# Substitutions in a minibinder against an anaerobic ribonucleoside-triphosphate reductase-activating protein

The target was the anaerobic ribonucleoside-triphosphate reductase-activating protein from Bacillaceae, possibly a single domain of it.

Target sequence: MMEIARVLSIYHDSVVDGEGLRTVIFFAGCPHYCKGCHNPRSWNIRNGREMDVQQIVKEAWNPLTDITLSGGDPFFQAEAAASVARQLKELGKNIWAYTGWTIEELRENKDPHQLELLKYVDVLVDGPFILAERDLTLSFRGSRNQRIIEMGNE

Starting binder sequence: NEREIEEALEKNEFYAIKAFKALRGSSLEEIKERLDNAEKNLEELDKDSEARRERGLVDPEEEIRYFVKGQRIKVFIQELKKLIEKKEQ

The two are predicted to dock like this:
């Protein structure tokens, strides 16, 4: 089965989207509508271009980087994002993912695709952006409510 | 507020250098490709900042956040240029 996702962009060699040097896959679609969102254009999934999973993995390949899944919310397109994550994990990549859900919400949703995506994520940055909790001293997150969770050994 | 900015800038050097260490053993051409991409990433950050300003979403803390991110990318670019100079000698 060919899996399809809507992707806003793929950035290589980022130093601002997770620890280390990363290729960032910017998925379209986000259901959270956070006040002060940095990219409200990402809310509408139709703003992404259509890509199959193999194309995404090929375009995201970079021998020197690890991977960050970001954009709107990659868990909004969890089936395709999980397939991308699995293939990149098989290629030896460390995977960070950003989500506006909390890890508790993802586990309570019991969406099998979201749970599958979680299996491939090494570091989850969870929680919505909350403007009242904005903090400039935070690395790789915008507001104090968000957490950087090492998923490693489940 | 001023202290918060200073703390964020101090972390920038640490994270840029950490990303730079991932490049150990890379060829000159691989390093030049990273430089091209880093420069494009800085351009995109600047475009995103301007687009938000045009929408009237200018906020002093948001401007500082874009500045801090931009400075990290600039530090990374500087380190790449230094490495290229060394390898070309």
């Amino acid at each position: 089965m060919m899996e399809i996702a809507r992707v806003l962009s793929i950035y290589h060699d980022s130093v601002v989207d997770g620890e280390g040097l990363r290729t960032v896959i910017f998925f379209a679609g986000c259901p959270h509508y956070c006040k002060g969102c940095h990219n409200p254009r990402s809310w509408n999934i139709r703003n992404g271009r259509e890509m199959d999973v193999q194309q995404i993995v090929k375009e995201a390949w970079n021998p020197l980087t690890d991977i960050t899944l970001s954009g709107g919310d990659p868990f909004f397109q969890a089936e395709a994002a999980a397939s991308v994550a699995r293939q990149l994990k098989e290629l030896g990549k460390n995977i960070w993912a950003y989500t506006g859900w909390t890890i508790e919400e993802l586990r309570e949703n019991k969406d099998p695709h979201q749970l599958e995506l979680l299996k491939y994520v090494d570091v989850l940055v969870d929680g919505p952006f909350i403007l009242a909790e904005r903090d400039l001293t935070l690395s790789f997150r915008g507001s104090r409510n968000q957490r950087i969770i090492e998923m490693g050994n489940e | 507020n001023e202290r918060e900015i200073e703390e964020a800038l101090e972390k920038n050097e640490f994270y840029a250098i950490k990303a730079f260490k991932a490049l150990r053993g890379s060829s000159l051409e691989e390093i030049k490709e990273r430089l091209d991409n880093a420069e494009k990433n800085l351009e995109e950050l600047d475009k995103d900042s301007e687009a938000r300003r045009e929408r009237g979403l200018v906020d002093p803390e948001e401007e500082i956040r874009y500045f801090v991110k931009g400075q990290r990318i600039k530090v990374f670019i500087q380190e790449l240029k230094k490495l290229i100079e060394k390898k070309e000698q």

All structures and changes in binding described here were computed, not measured.

## Round 1: E44N/I73R

E44N/I73R was predicted to weaken binding relative to the starting design, the first baseline. In binder helix 2, Asn44 only grazed target Tyr11, as the glutamate had. In helix 3, Arg73 rested against target Val16, bringing a charge near a nonpolar side chain, while binder Arg52 lost its hydrogen bond to the backbone of target His38. Either effect may have contributed, and the baseline was retained.

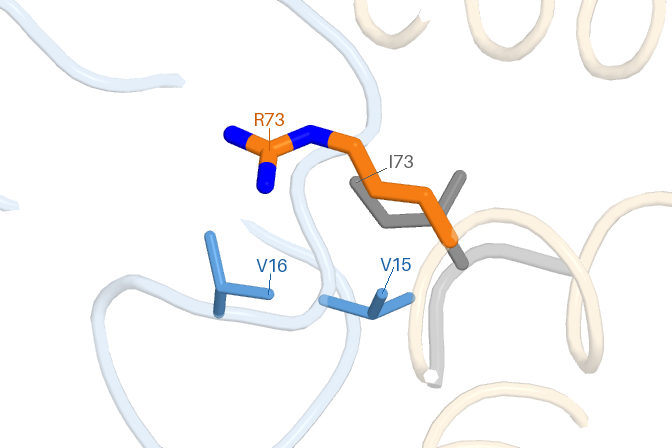
I73R near target Val15 and Val16, with the old side chain in gray, the new one in orange and target residues in blue. In every panel, a dashed line is a polar contact in that particular model; the description keeps to bonds found in a majority of the models.

## Round 2: R34L/R65H

Against the baseline, R34L/R65H lost heavily on predicted affinity. Arg34, in binder helix 2, had formed a salt bridge with Asp13 on a target strand. Leucine added contact with target Leu21 but could not pair with the acid, a plausible cost. In helix 3, His65 exchanged the arginine's hydrogen bond to target His38 for one to the backbone of target Leu136. Binder Glu4 and Glu7 also lost contact with target Thr137.

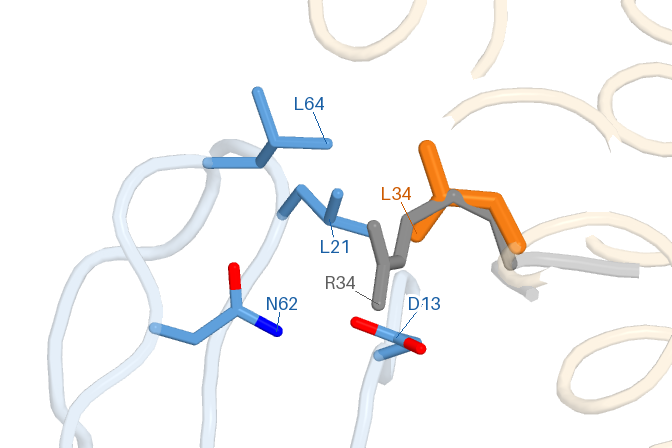
R34L with target Asp13, Leu21, Asn62 and Leu64.

## Round 3: E62T/R72Y

For E62T/R72Y, the predicted outcome was a large loss of affinity. Position 62 in binder helix 3 was marginal to the interface before and after. Arg72, further along that helix, had lain against target Val15 and Val16 and hydrogen-bonded to the Val15 backbone. Tyrosine kept only the Val16 contact, and binder Lys69 lost its own contact with that valine. A rigid ring probably could not reproduce arginine's hold on this loop.

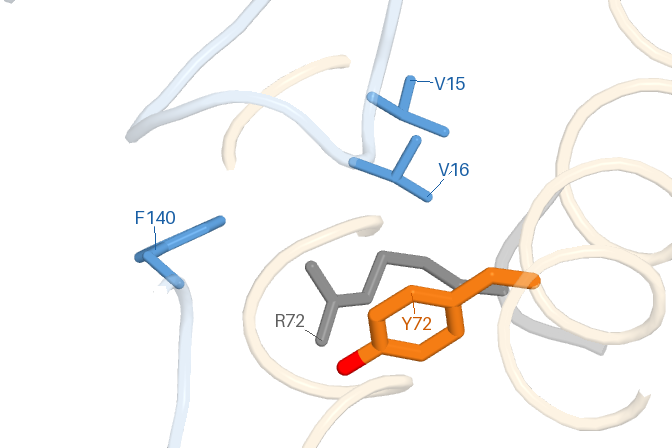
R72Y with target Val15, Val16 and Phe140.

## Round 4: S26D/E61D

The S26D/E61D variant was expected to bind more weakly than the baseline. Ser26, in the loop after binder helix 1, had brushed target Leu64, whereas aspartate, a poor partner for leucine, made no stable contact. The shortened Asp61 in helix 3 preserved the salt bridge to target Arg134. Binder Ala19 lost contact with target Leu21, but these small changes did not establish a cause.

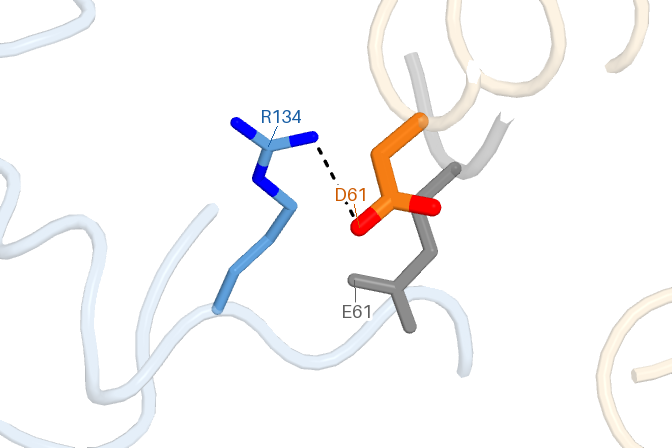
E61D beside target Arg134.

## Round 5: E44Y/F76M

The prediction was that E44Y/F76M greatly weakened binding. No reliable bound arrangement emerged, so the new contacts could not be assessed. Binder Glu44 had been peripheral, while Phe76 in helix 3 had covered target Val15 and Leu21. Flexible methionine may have filled this hydrophobic patch less well, although the bulky tyrosine could also have interfered.

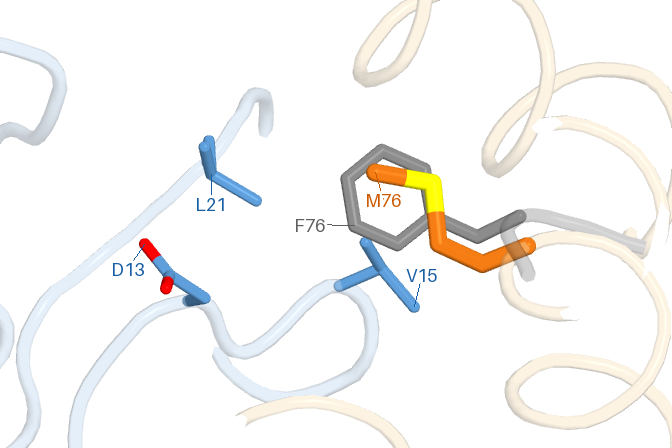
F76M with target Asp13, Val15 and Leu21.

## Round 6: R34Q/R52H

R34Q/R52H fell far behind the baseline in modelled affinity. Binder Gln34 still touched target Asp13 but lacked the salt bridge and the contact with target Leu64. His52, in helix 2, lost the arginine's bond to the backbone of target His38. A new salt bridge from binder Glu62 to target Arg134 did not compensate. As in round 2, the result suggested that position 34 needed a positive charge.

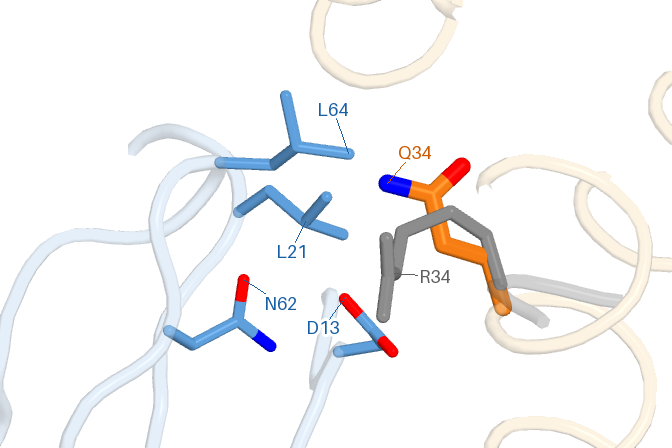
R34Q with target Asp13, Leu21, Asn62 and Leu64.

## Round 7: L23M/E30F/R52E

The computed result for L23M/E30F/R52E was a large drop in affinity. Met23 in binder helix 1 settled against target Leu21 and Leu64, and Phe30 in helix 2 extended the glutamate's Leu64 contact to target Pro63. However, binder Glu52 could not donate a hydrogen bond to the target His38 backbone, and binder Lys18, Arg34 and Lys69 each lost packing. The added bulk may have disturbed the fit elsewhere.

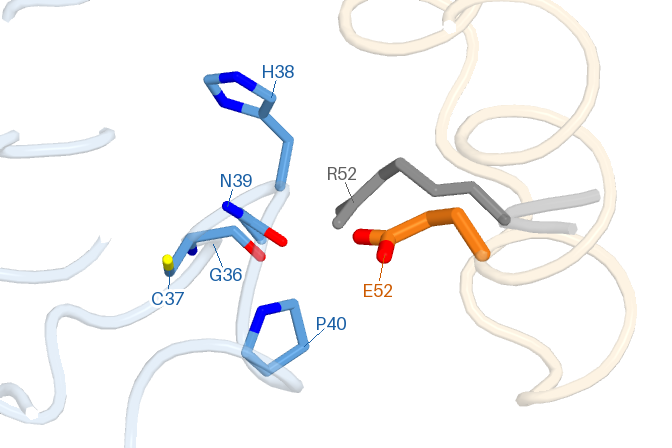
R52E beside the target segment from Gly36 to Pro40.

## Round 8: E30D/N41Q/E61D

One would expect E30D/N41Q/E61D to bind much more weakly than the baseline. Binder Asp30 and Asp61 kept their respective target partners, Leu64 and Arg134. The main change lay in helix 2, where Asn41 had hydrogen-bonded to the strand backbone at target His12 and Asp13. Glutamine, one methylene longer, bonded to target Ser14 instead. Side-chain length therefore seemed important here, although N41Q was not tested alone.

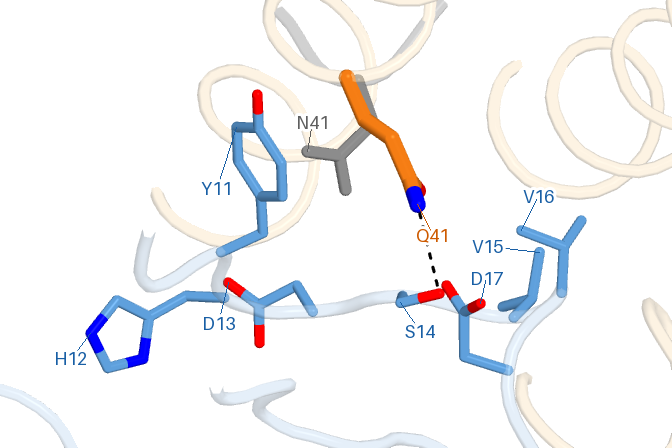
N41Q along the target segment from Tyr11 to Asp17.

## Round 9: E44D/R52Y

E44D/R52Y was predicted to leave binding essentially unchanged. Binder Asp44 gained a hydrogen bond and packing with target Tyr11, and binder Glu62 formed a salt bridge with target Arg134. Binder Tyr52 made no lasting contact, forfeiting the bond to the target His38 backbone. Gains and losses may have cancelled, which indicated that Arg52 was not indispensable. The baseline was kept.

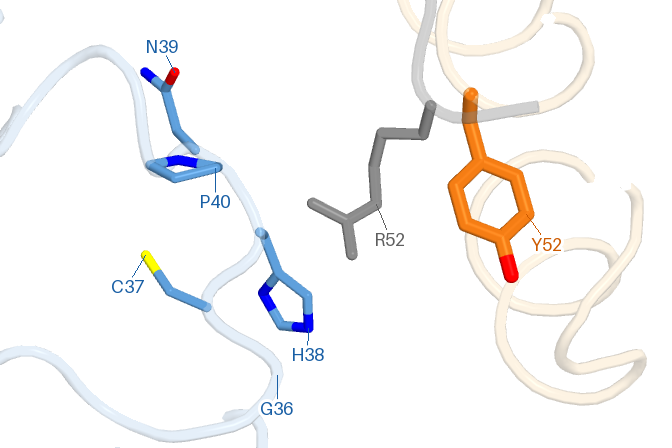
R52Y beside the target segment from Gly36 to Pro40.

## Round 10: R52Q/F76L

Compared with the baseline, R52Q/F76L lost on predicted affinity. Binder Gln52 only skimmed target His38 and Pro40, although binder Glu62 gained bonds to target His38 and Arg134. Binder Leu76 retained contact with target Val15 but no longer reached Leu21. Since round 9 had tolerated the removal of Arg52, reduced coverage of this hydrophobic pair was the likelier explanation.

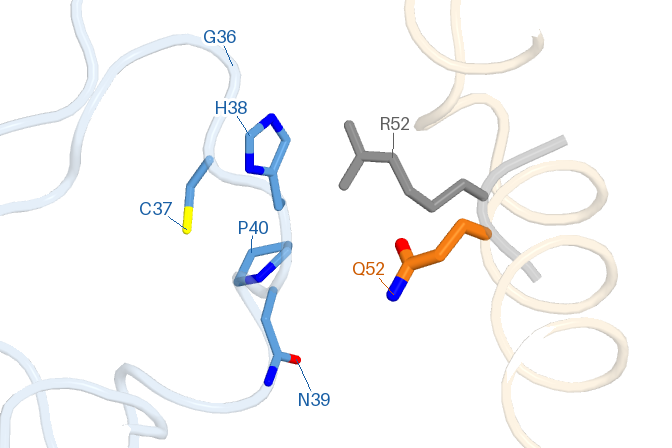
R52Q beside the target segment from Gly36 to Pro40.

## Round 11: D48T/F76Y

For D48T/F76Y, the modelled outcome was a loss of affinity. Position 48 in binder helix 2 had no persistent target contact with either side chain, and binder Tyr76 touched target Val15 and Leu21 just as phenylalanine had. The contacts thus did not explain the decline, though the added hydroxyl may have been unfavorable on this nonpolar patch.

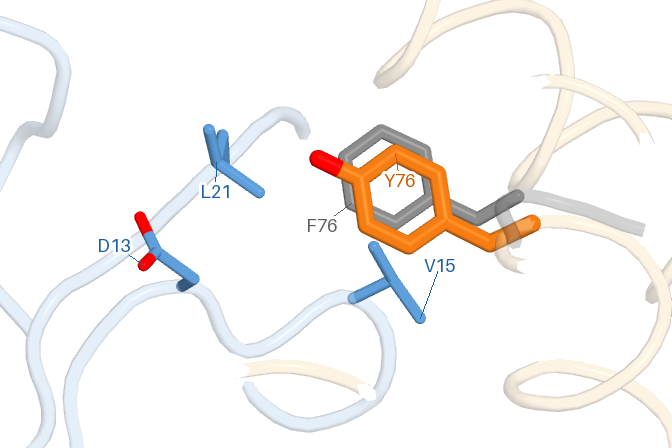
F76Y with target Asp13, Val15 and Leu21.

## Round 12: E61Q/V75I

The E61Q/V75I variant was expected to bind more tightly and became the baseline. Binder Gln61 replaced the salt bridge to target Arg134 with a hydrogen bond, while neighboring Glu62 took up the charge pairing. Binder Arg65 lost its hydrogen bond to target His38. Position 75 in helix 3 remained off the interface. Arg134 may have been better served by an amide and an acid together, but an indirect effect of Ile75 could not be excluded.

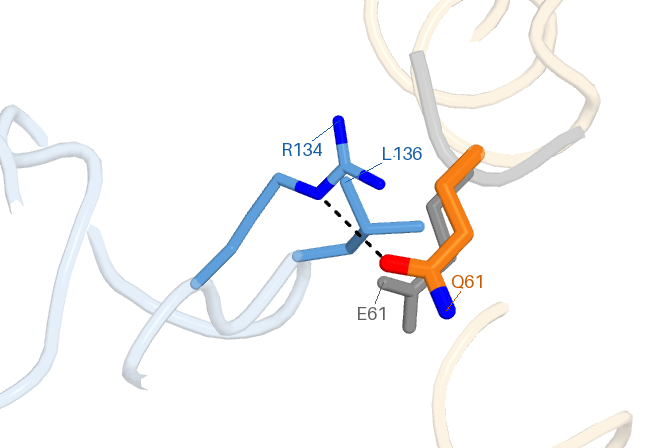
E61Q with target Arg134 and Leu136.

## Round 13: E4K/S26A/R65Y

E4K/S26A/R65Y was predicted to strengthen binding, and all three substitutions were carried forward. Glu4, in binder helix 1, had touched target Thr137 and, in the starting design, lain near the like-charged target Asp135. Lysine formed a salt bridge with that aspartate. Binder Ala26 gave target Leu64 a small nonpolar partner, and binder Tyr65 kept the arginine's contact with target His38 while adding Leu136.

Binder Gln61 also gained a hydrogen bond to the target Leu136 backbone, whereas binder Lys11 lost its bond to target Thr137 and binder Ile64 left Leu136. Better charge matching and packing plausibly both helped, but their shares were unresolved.

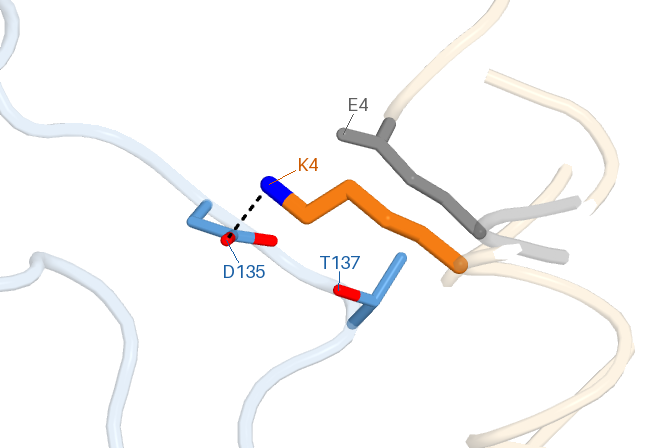
E4K with target Asp135 and Thr137.

## Round 14: E62Q/F76P

Against the new baseline, E62Q/F76P lost substantially on computed affinity, and the binder could not be placed on the target with confidence. Binder Glu62 had rested on target Leu136, and binder Phe76 on target Val15 and Leu21. Proline was the likelier cause, since it removed the aromatic ring and lacks the backbone NH needed for regular hydrogen bonding within helix 3.

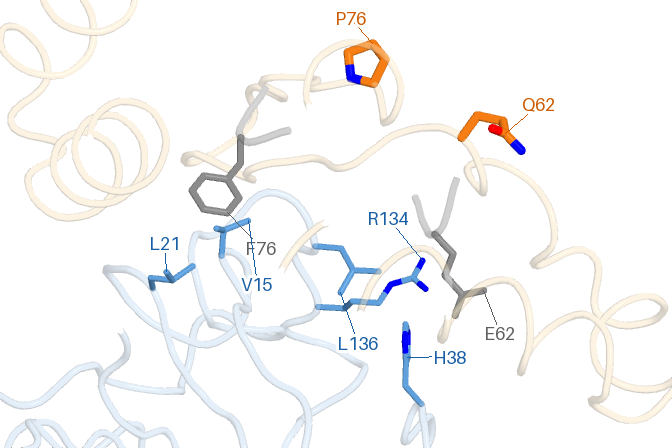
E62Q/F76P laid onto the earlier design's pose, with target Val15, Leu21, His38, Arg134 and Leu136.

## Round 15: N37E/R72Y

The predicted outcome of N37E/R72Y was a large loss of affinity, with no dependable model of the complex. Asn37 in binder helix 2 had hydrogen-bonded to target Asp13, which a glutamate would tend to repel. R72Y again removed the guanidinium that bonded to the backbone of target Val15. This agreed with round 3, although neither round isolated the substitution.

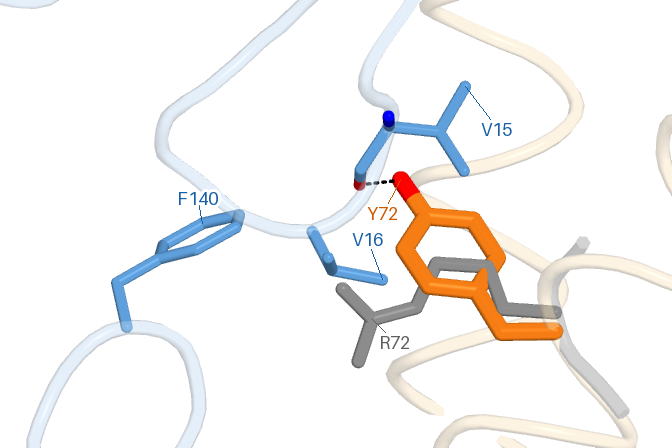
R72Y with target Val15, Val16 and Phe140.

## Round 16: R34K/E79L

One would expect R34K/E79L to bind more tightly than the baseline, which it replaced. Binder Lys34 preserved the salt bridge to target Asp13 and the contact with Leu64, and added packing on target Leu21 and a hydrogen bond to target Asn62. Unlike leucine or glutamine, it combined a positive charge with a long aliphatic stem. Position 79 in helix 3 made no stable target contact before or after, so Lys34 was the more probable source of the gain.

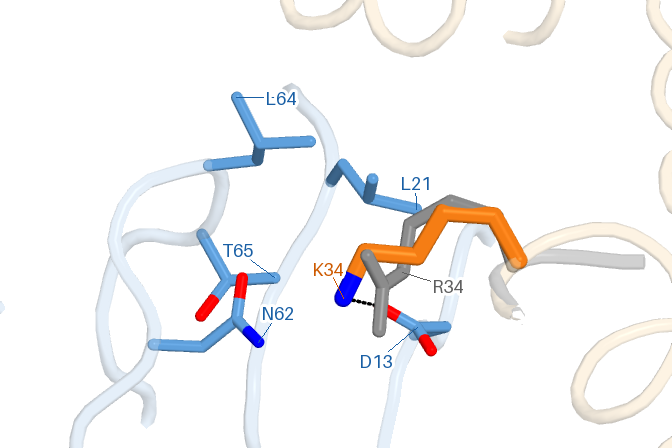
R34K with target Asp13, Leu21, Asn62, Leu64 and Thr65.

## Round 17: R55A/E62Y

R55A/E62Y was predicted to leave binding about the same and was not adopted. Position 55 in binder helix 2 stayed clear of the target. Binder Tyr62 kept the contact with target Leu136 and added packing and a hydrogen bond with target His38, while binder Gln61 lost contact with target Asp135. The additional interactions brought no evident net benefit.

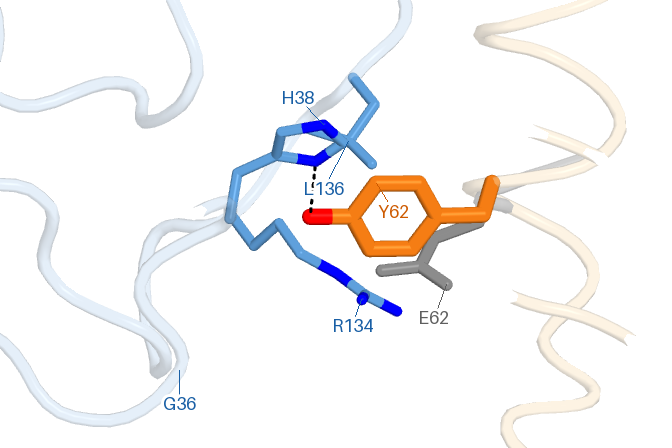
E62Y with target Gly36, His38, Arg134 and Leu136.

## The best design

The best design was the round 16 variant, carrying E4K/S26A/R34K/E61Q/R65Y/V75I/E79L. It was predicted to bind far better than the starting design, and its interface was modelled with confidence.

Final binder sequence: NERKIEEALEKNEFYAIKAFKALRGASLEEIKEKLDNAEKNLEELDKDSEARRERGLVDPQEEIYYFVKGQRIKIFIQLLKKLIEKKEQ

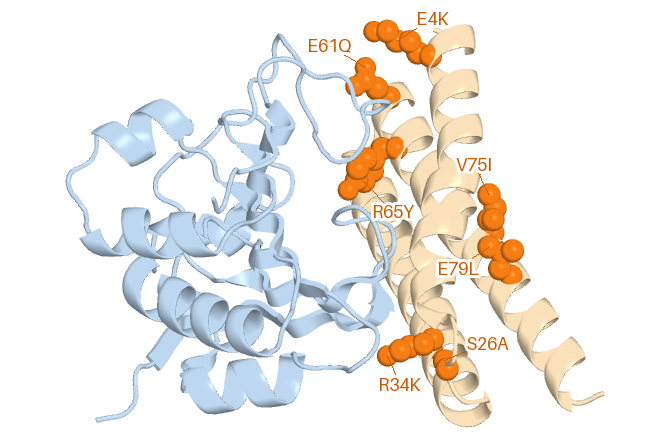
The whole final complex, with the target in pale blue, the binder in pale orange and side chains that differ from the start as orange spheres.

## What the predictions favored

Because substitutions were always combined, preferences at single positions remained inferences. On the target strand bearing Asp13, the predictions favored a positive residue at binder position 34, with lysine in the best design, and short amides at 37 and 41 to bond with Asp13 and the adjacent backbone. Around target Val15, Val16 and Leu21, they favored binder Phe76 as a hydrophobic cover and Arg72 as a donor to the backbone, supported by Ala19, Ala22, Lys69 and Ile73.

Along the target loop from Arg134 to Phe140, the preferred design paired binder Lys4 with Asp135 and binder Asp59 with Arg134. Binder Gln61 supplied hydrogen bonds, and binder Tyr65 and Tyr15 provided aromatic packing on target Leu136 and Phe140, respectively. Elsewhere, binder Lys18 paired with target Glu19, and the small binder Ala26 lay against target Leu64.

The predictions argued against neutralizing binder position 34, lengthening Asn41, placing tyrosine at 72 or replacing Phe76, even with tyrosine or leucine. Acids facing target Asp13, Asp135 or, at position 26, Leu64 also appeared unfavorable. Positions 52 and 62 each tolerated tyrosine in one combination, but extra contacts alone did not ensure tighter predicted binding.